Point mutations in a nanobody designed against At1g01640

The target was the BTB/POZ domain-containing protein At1g01640 of Arabidopsis thaliana.

Target sequence: MTEAEQKAAFLGGLVVSFKEQMHTDVLVKPGEEAPPIPTHKAVLAARSKVFRNMLDSDECKTSPEESITLPDLSHDELKSLLEFLYSGNLKAPYNQYRSLYLAADKYDISYLQDVCRNHFIASLSSRNVLDILELASIPCDTILKDAAINHIVKHMEEVVVPMKYETFVQRNPDLSVEITRAYLRETKAKAKDHGAPLNGNTRPRIW

Starting nanobody (VHH), numbered sequentially along the chain: QVQLVESGGALVQPGGSLRLSCAASGFTFSDYLMHWYRQAPGKEREWVAGISSNGSTISYEDSVKGRFTISRDDARNTVYLQMNSLKPEDTAVYYCAAKSYFDENYDYWGQGTQVTVSS

Predicted structure:
Amino acid sequence: MTEAEQKAAFLGGLVVSFKEQMHTDVLVKPGEEAPPIPTHKAVLAARSKVFRNMLDSDECKTSPEESITLPDLSHDELKSLLEFLYSGNLKAPYNQYRSLYLAADKYDISYLQDVCRNHFIASLSSRNVLDILELASIPCDTILKDAAINHIVKHMEEVVVPMKYETFVQRNPDLSVEITRAYLRETKAKAKDHGAPLNGNTRPRIW
Amino acid sequence: QVQLVESGGALVQPGGSLRLSCAASGFTFSDYLMHWYRQAPGKEREWVAGISSNGSTISYEDSVKGRFTISRDDARNTVYLQMNSLKPEDTAVYYCAAKSYFDENYDYWGQGTQVTVSS
């Protein structure tokens, strides 16, 4: 067994304490009527400055059973989030990733946001790229936004011909301007590489 | 009509292998995340494996990682689960599910196929 495998097995004991509800000291409630999930304050506070502040609040301390509520998450999404805080590994169905990405921003859990972002980048397609671009705009995620715009520019006809794009433009006029400008920059760069090798004249040629 | 039809479930000895298939129709298969779930008697349905719509990302529940392989064939509208080194605790009804990131109203489920692992 490698040292990395030995460390993972050692840290796995924290996940067991969550799954077996061993010595928990706080309840975390989802945004729906569902059983609260027993959790450890130390883990919450270590992983999120926002959770640390919530646990220190008067609302939490004066509650008879000390609880915090994460209203944007379903019970299953909450369970996935909490397991991630213990293990550092996201083992969730991919349909939860949108909610977890937004929760990662709201609760300042940057590693969870990175995990979700990397999944969305890897999953980019012409059919989902407008949805991913809208999603990236909520936390102002420039990494995901730039990846989505680059995909659109490289697949412009596939993305803009369908009616979905017209609806997207109505909701997102500023993003549509960014897409157009990015496309023009890419088109000008290709024209210069192909047809303007000489030093001194950098003006684009128009045909 | 949307349909997801699982097949390939059987009785197998511990250490054996099975390949499950899920044939999809009635929707644009290439737009959907595909997942396998399982439900043992008296237990909640649990997620087993997932594959992104373009096939580029794959994830597994810890107890099956290294033993199960999910794949998809968009030309045949089919998702597969290759199950190796089967254990008695893998005994369950296995369901495929087609899910969307952005529109929860279009989740689709199959009827399930029984996998039994016993000596």

All structures and binding effects were predicted by computation, and none was measured experimentally.

1. Valine in place of Ser56, in CDR2 of the nanobody, was predicted to be strongly beneficial. The starting design could not be placed on the target with confidence, whereas the mutant adopted a defined pose in which Val56 rested against target Ala122. Valine replaces a small, polar side chain with a compact, branched hydrocarbon, a natural partner for the methyl group of alanine. This nonpolar contact may have helped to settle CDR2 on the target, although there was no reliable earlier pose for comparison. The mutant became the template.

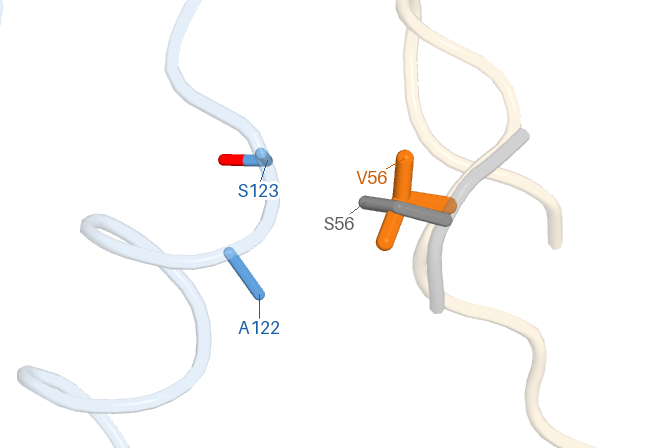
Valine in place of nanobody Ser56, shown with target Ala122 and Ser123, with the old side chain in gray, the new one in orange and the target's residues in blue. Throughout, dashed lines are the polar contacts of just the one model drawn; the discussion ignores those that don't recur across predictions.

2. Tyrosine in place of Glu104, in CDR3, left computed binding about the same. The glutamate had made no persistent contact with the target, while the tyrosine formed a hydrogen bond to target Asp131. Elsewhere, nanobody Tyr37 and Tyr101 came to lie against target Pro93 and Arg98, respectively, and nanobody Glu44 formed a salt bridge with target Lys79. Nanobody Asp31 lost its packing against target Arg127. The added contacts brought no net advantage, perhaps because exposed polar groups give up interactions with water in order to pair with each other. The template was unchanged.

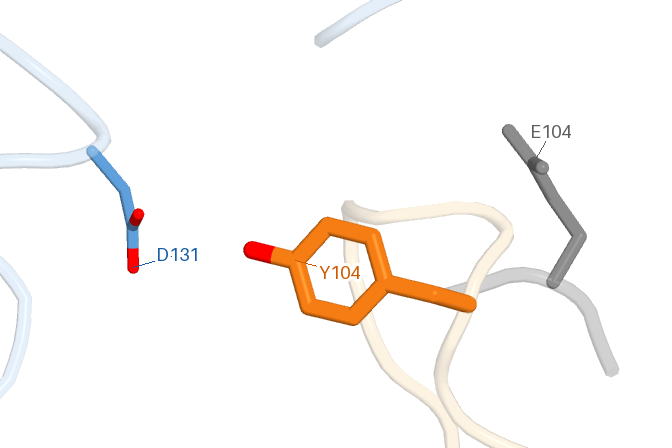
Tyrosine in place of nanobody Glu104, shown with target Asp131 and with the old binder laid onto the new pose.

3. Asparagine in place of Ser53, in CDR2, was predicted to be neutral. The serine had only grazed target Ser123 and Asn128, and the longer amide reached the backbone of Ser123 to make a hydrogen bond. At the same time, the adjacent nanobody residue, Asn54, lost its packing against target Ser123 and its hydrogen bonds to the backbone of Ser123 and Leu124. The neighboring asparagines appeared to compete for the same stretch of target, so that a gain at one was offset at the other. Ser53 was retained.

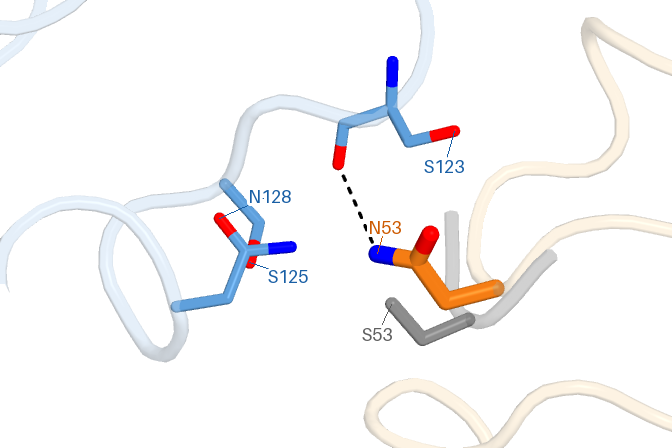
Asparagine in place of nanobody Ser53, shown with target Ser123, Ser125 and Asn128.

4. With histidine in place of Glu104, the mutant scored about level with the template. Like the glutamate, the imidazole ring found no lasting partner on the target. Away from the mutation, nanobody Thr57 lost contact with target Ala122, and the salt bridge between nanobody Asp62 and target Lys91 disappeared, with no evident net cost. Exchanging the acid for a largely uncharged ring thus offered no advantage, and the mutation was not carried forward.

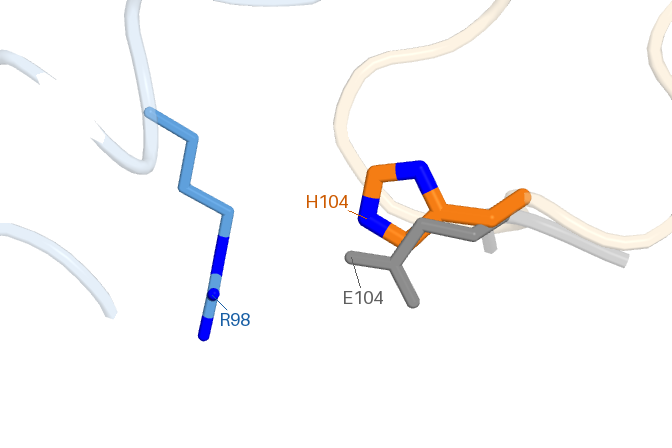
Histidine in place of nanobody Glu104, shown with target Arg98.

5. With asparagine in place of Glu104, computed binding went up. Neither side chain engaged the target steadily, and the only change elsewhere was the loss of packing between nanobody Asp31 and target Arg127, so the contacts did not explain the gain. Removal of the negative charge was not a sufficient explanation either, since tyrosine and histidine had also removed it. An effect of the small amide on the conformation of CDR3 was possible but remained conjecture. The template now carried Val56 and Asn104.

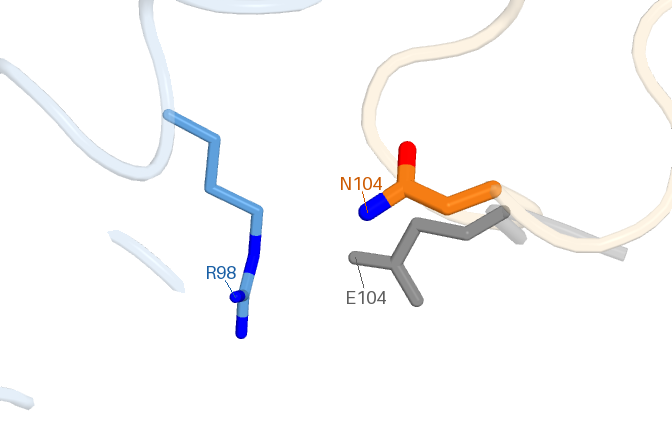
Asparagine in place of nanobody Glu104, shown with target Arg98.

6. Valine in place of Leu33, in CDR1, was predicted to be severely deleterious. The leucine had lain against target Tyr94 and Asn95, both in a helical part of the site, and the mutant no longer had a reliable binding pose. Valine is also hydrophobic, but it is shorter by one carbon and branches closer to the backbone. It probably could not reach far enough to preserve this packing, which suggested that nonpolar character alone was insufficient here. The template kept Leu33.

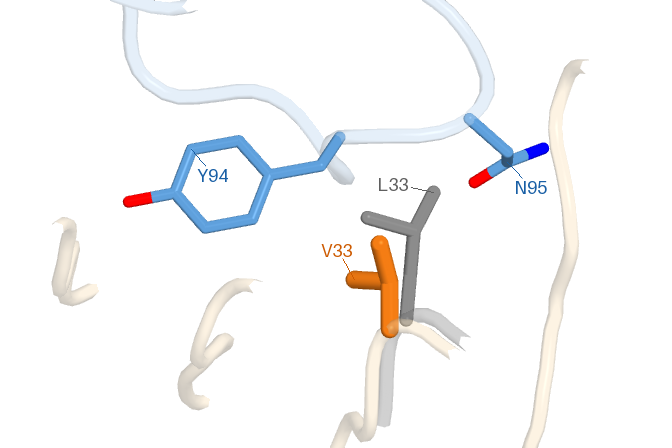
Valine in place of nanobody Leu33, shown with target Tyr94 and Asn95.

7. Tryptophan in place of His35, in CDR1, gave a mutant that scored far below the template. The histidine had fitted against target Pro93 and Tyr94 while forming a hydrogen bond to the backbone of Tyr94. With tryptophan, no arrangement of the complex could be predicted with confidence. The much larger indole probably crowded a closely fitted part of the interface, and its ring nitrogen may have been poorly placed to reproduce the hydrogen bond. His35 was retained.

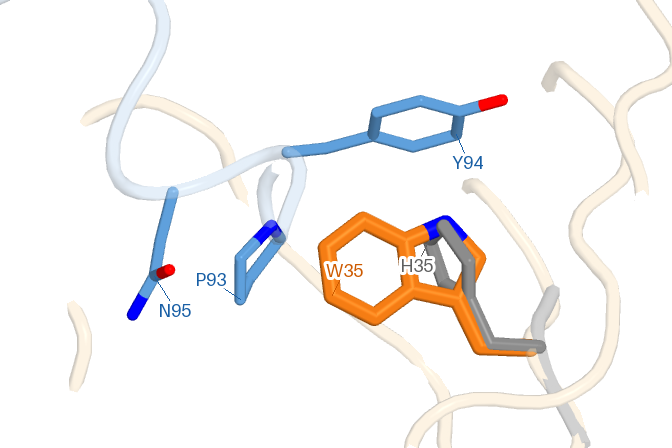
Tryptophan in place of nanobody His35, shown with target Pro93, Tyr94 and Asn95 and with the old binder laid onto the new pose.

8. With leucine in place of Val56, the nanobody was predicted to bind worse. Although larger, the leucine made only glancing contact with target Ala122, against which the valine had been seated. Nanobody His35 also lost its packing against target Tyr94, while nanobody Asp31 regained contact with target Arg127. Taken together, serine, valine and leucine suggested that position 56 was best served by a nonpolar group held close to the backbone, with extra length giving a poorer fit. Val56 stayed in the template.

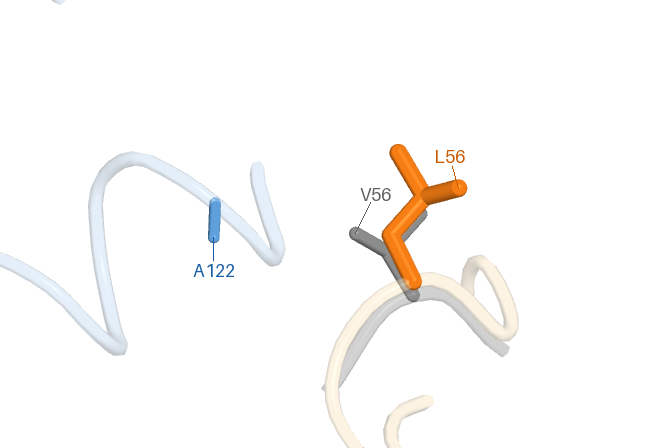
Leucine in place of nanobody Val56, shown with target Ala122.

9. With serine in place of Asn54, in CDR2, computed binding went down sharply. The asparagine had formed hydrogen bonds to the backbone of target Ala122, Ser123 and Leu124, where a helix gives way to a loop, and had also lain against Ser123. The mutant's position on the target was uncertain. An amide can donate and accept hydrogen bonds through separate atoms, and the shorter serine, with only a hydroxyl, presumably could not span the same backbone groups. Asn54 was kept.

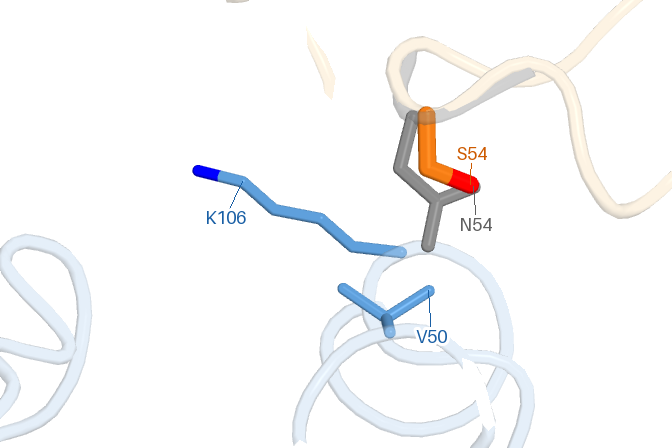
Serine in place of nanobody Asn54, shown with target Val50 and Lys106 and with the old binder laid onto the new pose.

10. Isoleucine in place of Leu33 was predicted to be neutral. The new side chain preserved the contacts with target Tyr94 and Asn95. Nanobody Ser59 and Tyr101 gained hydrogen bonds to target Tyr94 and Ser123, respectively, and nanobody Asp31 met target Arg127, but nanobody Val56 and Thr57 both lost their packing against target Ala122. Because isoleucine branches like valine yet matches leucine in size, the result implied that valine had been deleterious here through lost bulk or reach rather than through its branching. The template kept its leucine.

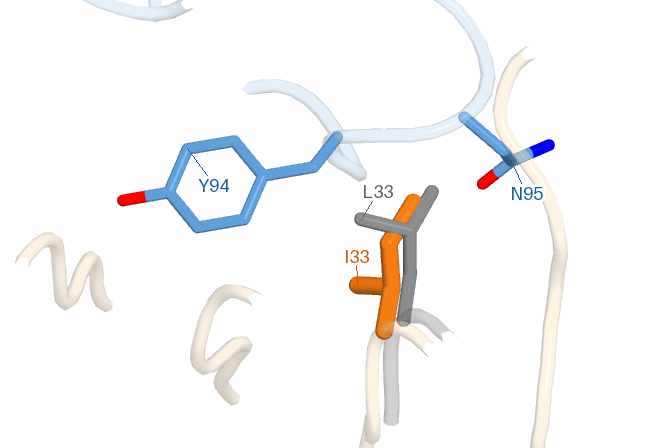
Isoleucine in place of nanobody Leu33, shown with target Tyr94 and Asn95.

11. Isoleucine in place of Ser59, in CDR2, gave a mutant that scored above the template. The serine had touched target Tyr94 and made a hydrogen bond to it through its own backbone. The isoleucine kept the packing, although the hydrogen bond was no longer seen. A larger aliphatic side chain can cover more of an aromatic ring and shield it from water, which plausibly outweighed the missing polar interaction. Ile59 joined Val56 and Asn104 in the template.

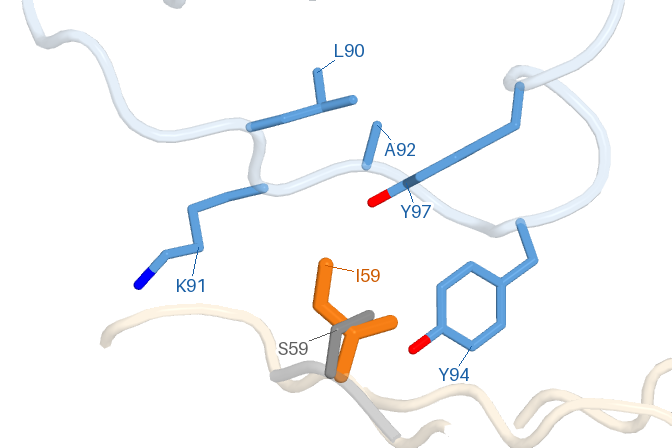
Isoleucine in place of nanobody Ser59, shown with target Leu90, Lys91, Ala92, Tyr94 and Tyr97.

12. Methionine in place of Ile51, in CDR2, made no appreciable difference to computed binding. Both side chains merely brushed target Tyr94, so the longer, more flexible methionine added nothing directly to the interface. A new contact appeared between nanobody Phe102 and target Phe120, but it did not shift the outcome. Position 51 seemed peripheral to recognition, and the isoleucine was retained.

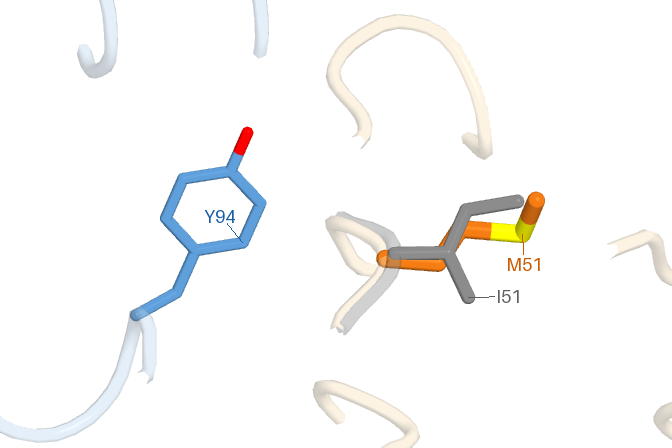
Methionine in place of nanobody Ile51, shown with target Tyr94.

13. With tyrosine in place of Ser30, in CDR1, the nanobody was predicted to bind about as well as before. The serine had scarcely reached target Arg127, whereas the tyrosine lay against it and formed a hydrogen bond to it through the nanobody backbone. Nanobody Thr57 and Tyr101 gained contacts with target His119 and Arg98, respectively, and the backbone of nanobody Ile59 formed a hydrogen bond to target Tyr94. Why these additions brought no benefit was unclear, though restraining a flexible arginine may have cost as much as it returned. The template was unchanged.

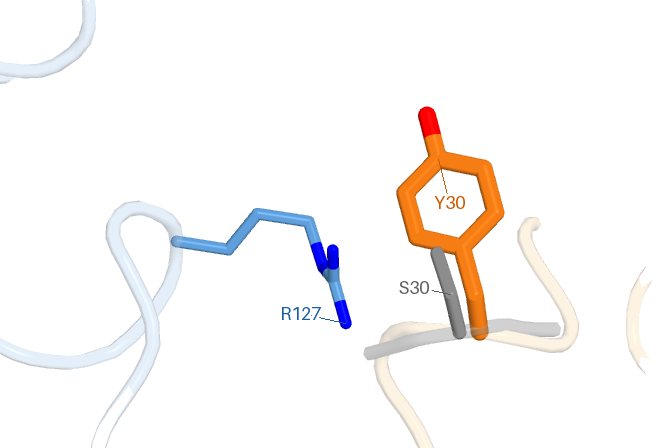
Tyrosine in place of nanobody Ser30, shown with target Arg127.

14. Methionine in place of Phe102, in CDR3, was predicted to be deleterious. The phenyl ring had nestled against target Arg98, Asp131, Ile132 and Leu135, all on helices. Methionine maintained the other contacts but no longer reached Ile132. Its slender, flexible chain probably filled this partly hydrophobic site less completely than the broad, rigid ring. Phe102 was retained.

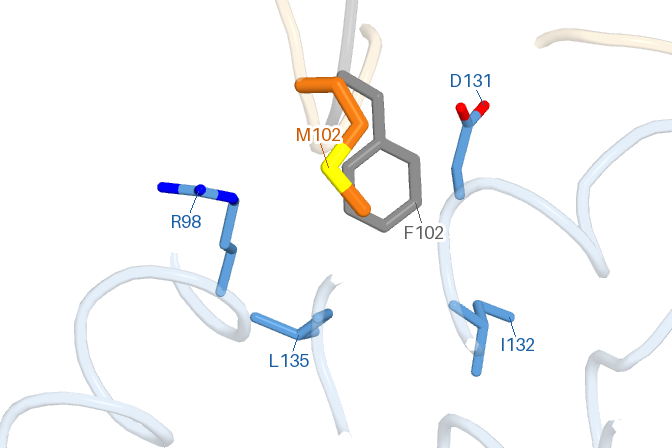
Methionine in place of nanobody Phe102, shown with target Arg98, Asp131, Ile132 and Leu135.

The best design overall was mutant 11, with valine in place of Ser56, isoleucine in place of Ser59 and asparagine in place of Glu104. It was predicted to bind far better than the starting nanobody, and its interface was modelled with confidence.

Final sequence: QVQLVESGGALVQPGGSLRLSCAASGFTFSDYLMHWYRQAPGKEREWVAGISSNGVTIIYEDSVKGRFTISRDDARNTVYLQMNSLKPEDTAVYYCAAKSYFDNNYDYWGQGTQVTVSS

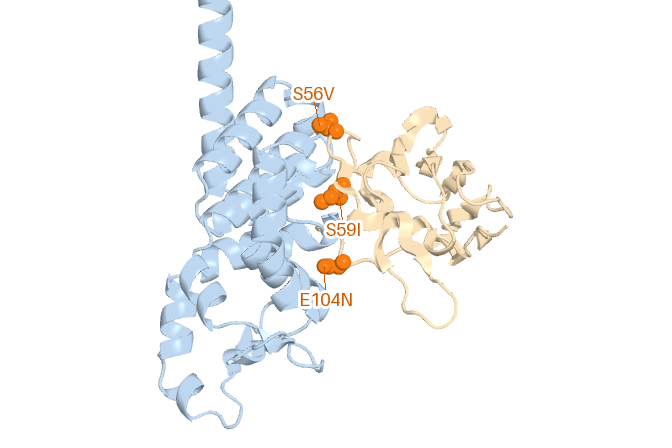
The whole final complex, with the target in pale blue, the nanobody in pale orange and the mutated side chains Val56, Ile59 and Asn104 as orange spheres.

The predictions favored a binder that closely enclosed target Tyr94 and its neighbors. This called for an aliphatic side chain the size of leucine or isoleucine at nanobody position 33, histidine at 35 for both packing and hydrogen bonding, and isoleucine at 59. Against target Ala122 to Leu124, they favored the amide of nanobody Asn54 and the compact, nonpolar Val56. In CDR3 they preferred an aromatic ring at 102, facing target Ile132 and Leu135, and asparagine at 104, for reasons the contacts did not reveal.

Further support in the final model came from positions that were never varied. Nanobody Trp47 lay along target Lys91 to Pro93, nanobody Thr57 and Tyr101 reached target His119 and Phe120, and nanobody Asp31 and Asp62 formed salt bridges with target Arg127 and Lys91, respectively. Extra contacts from positions 30, 53 and 104 brought no computed gain. The changes to avoid, according to the predictions, were a shorter side chain at 33 or 54, a bulky ring at 35, a longer side chain at 56 and a flexible chain in place of the ring at 102.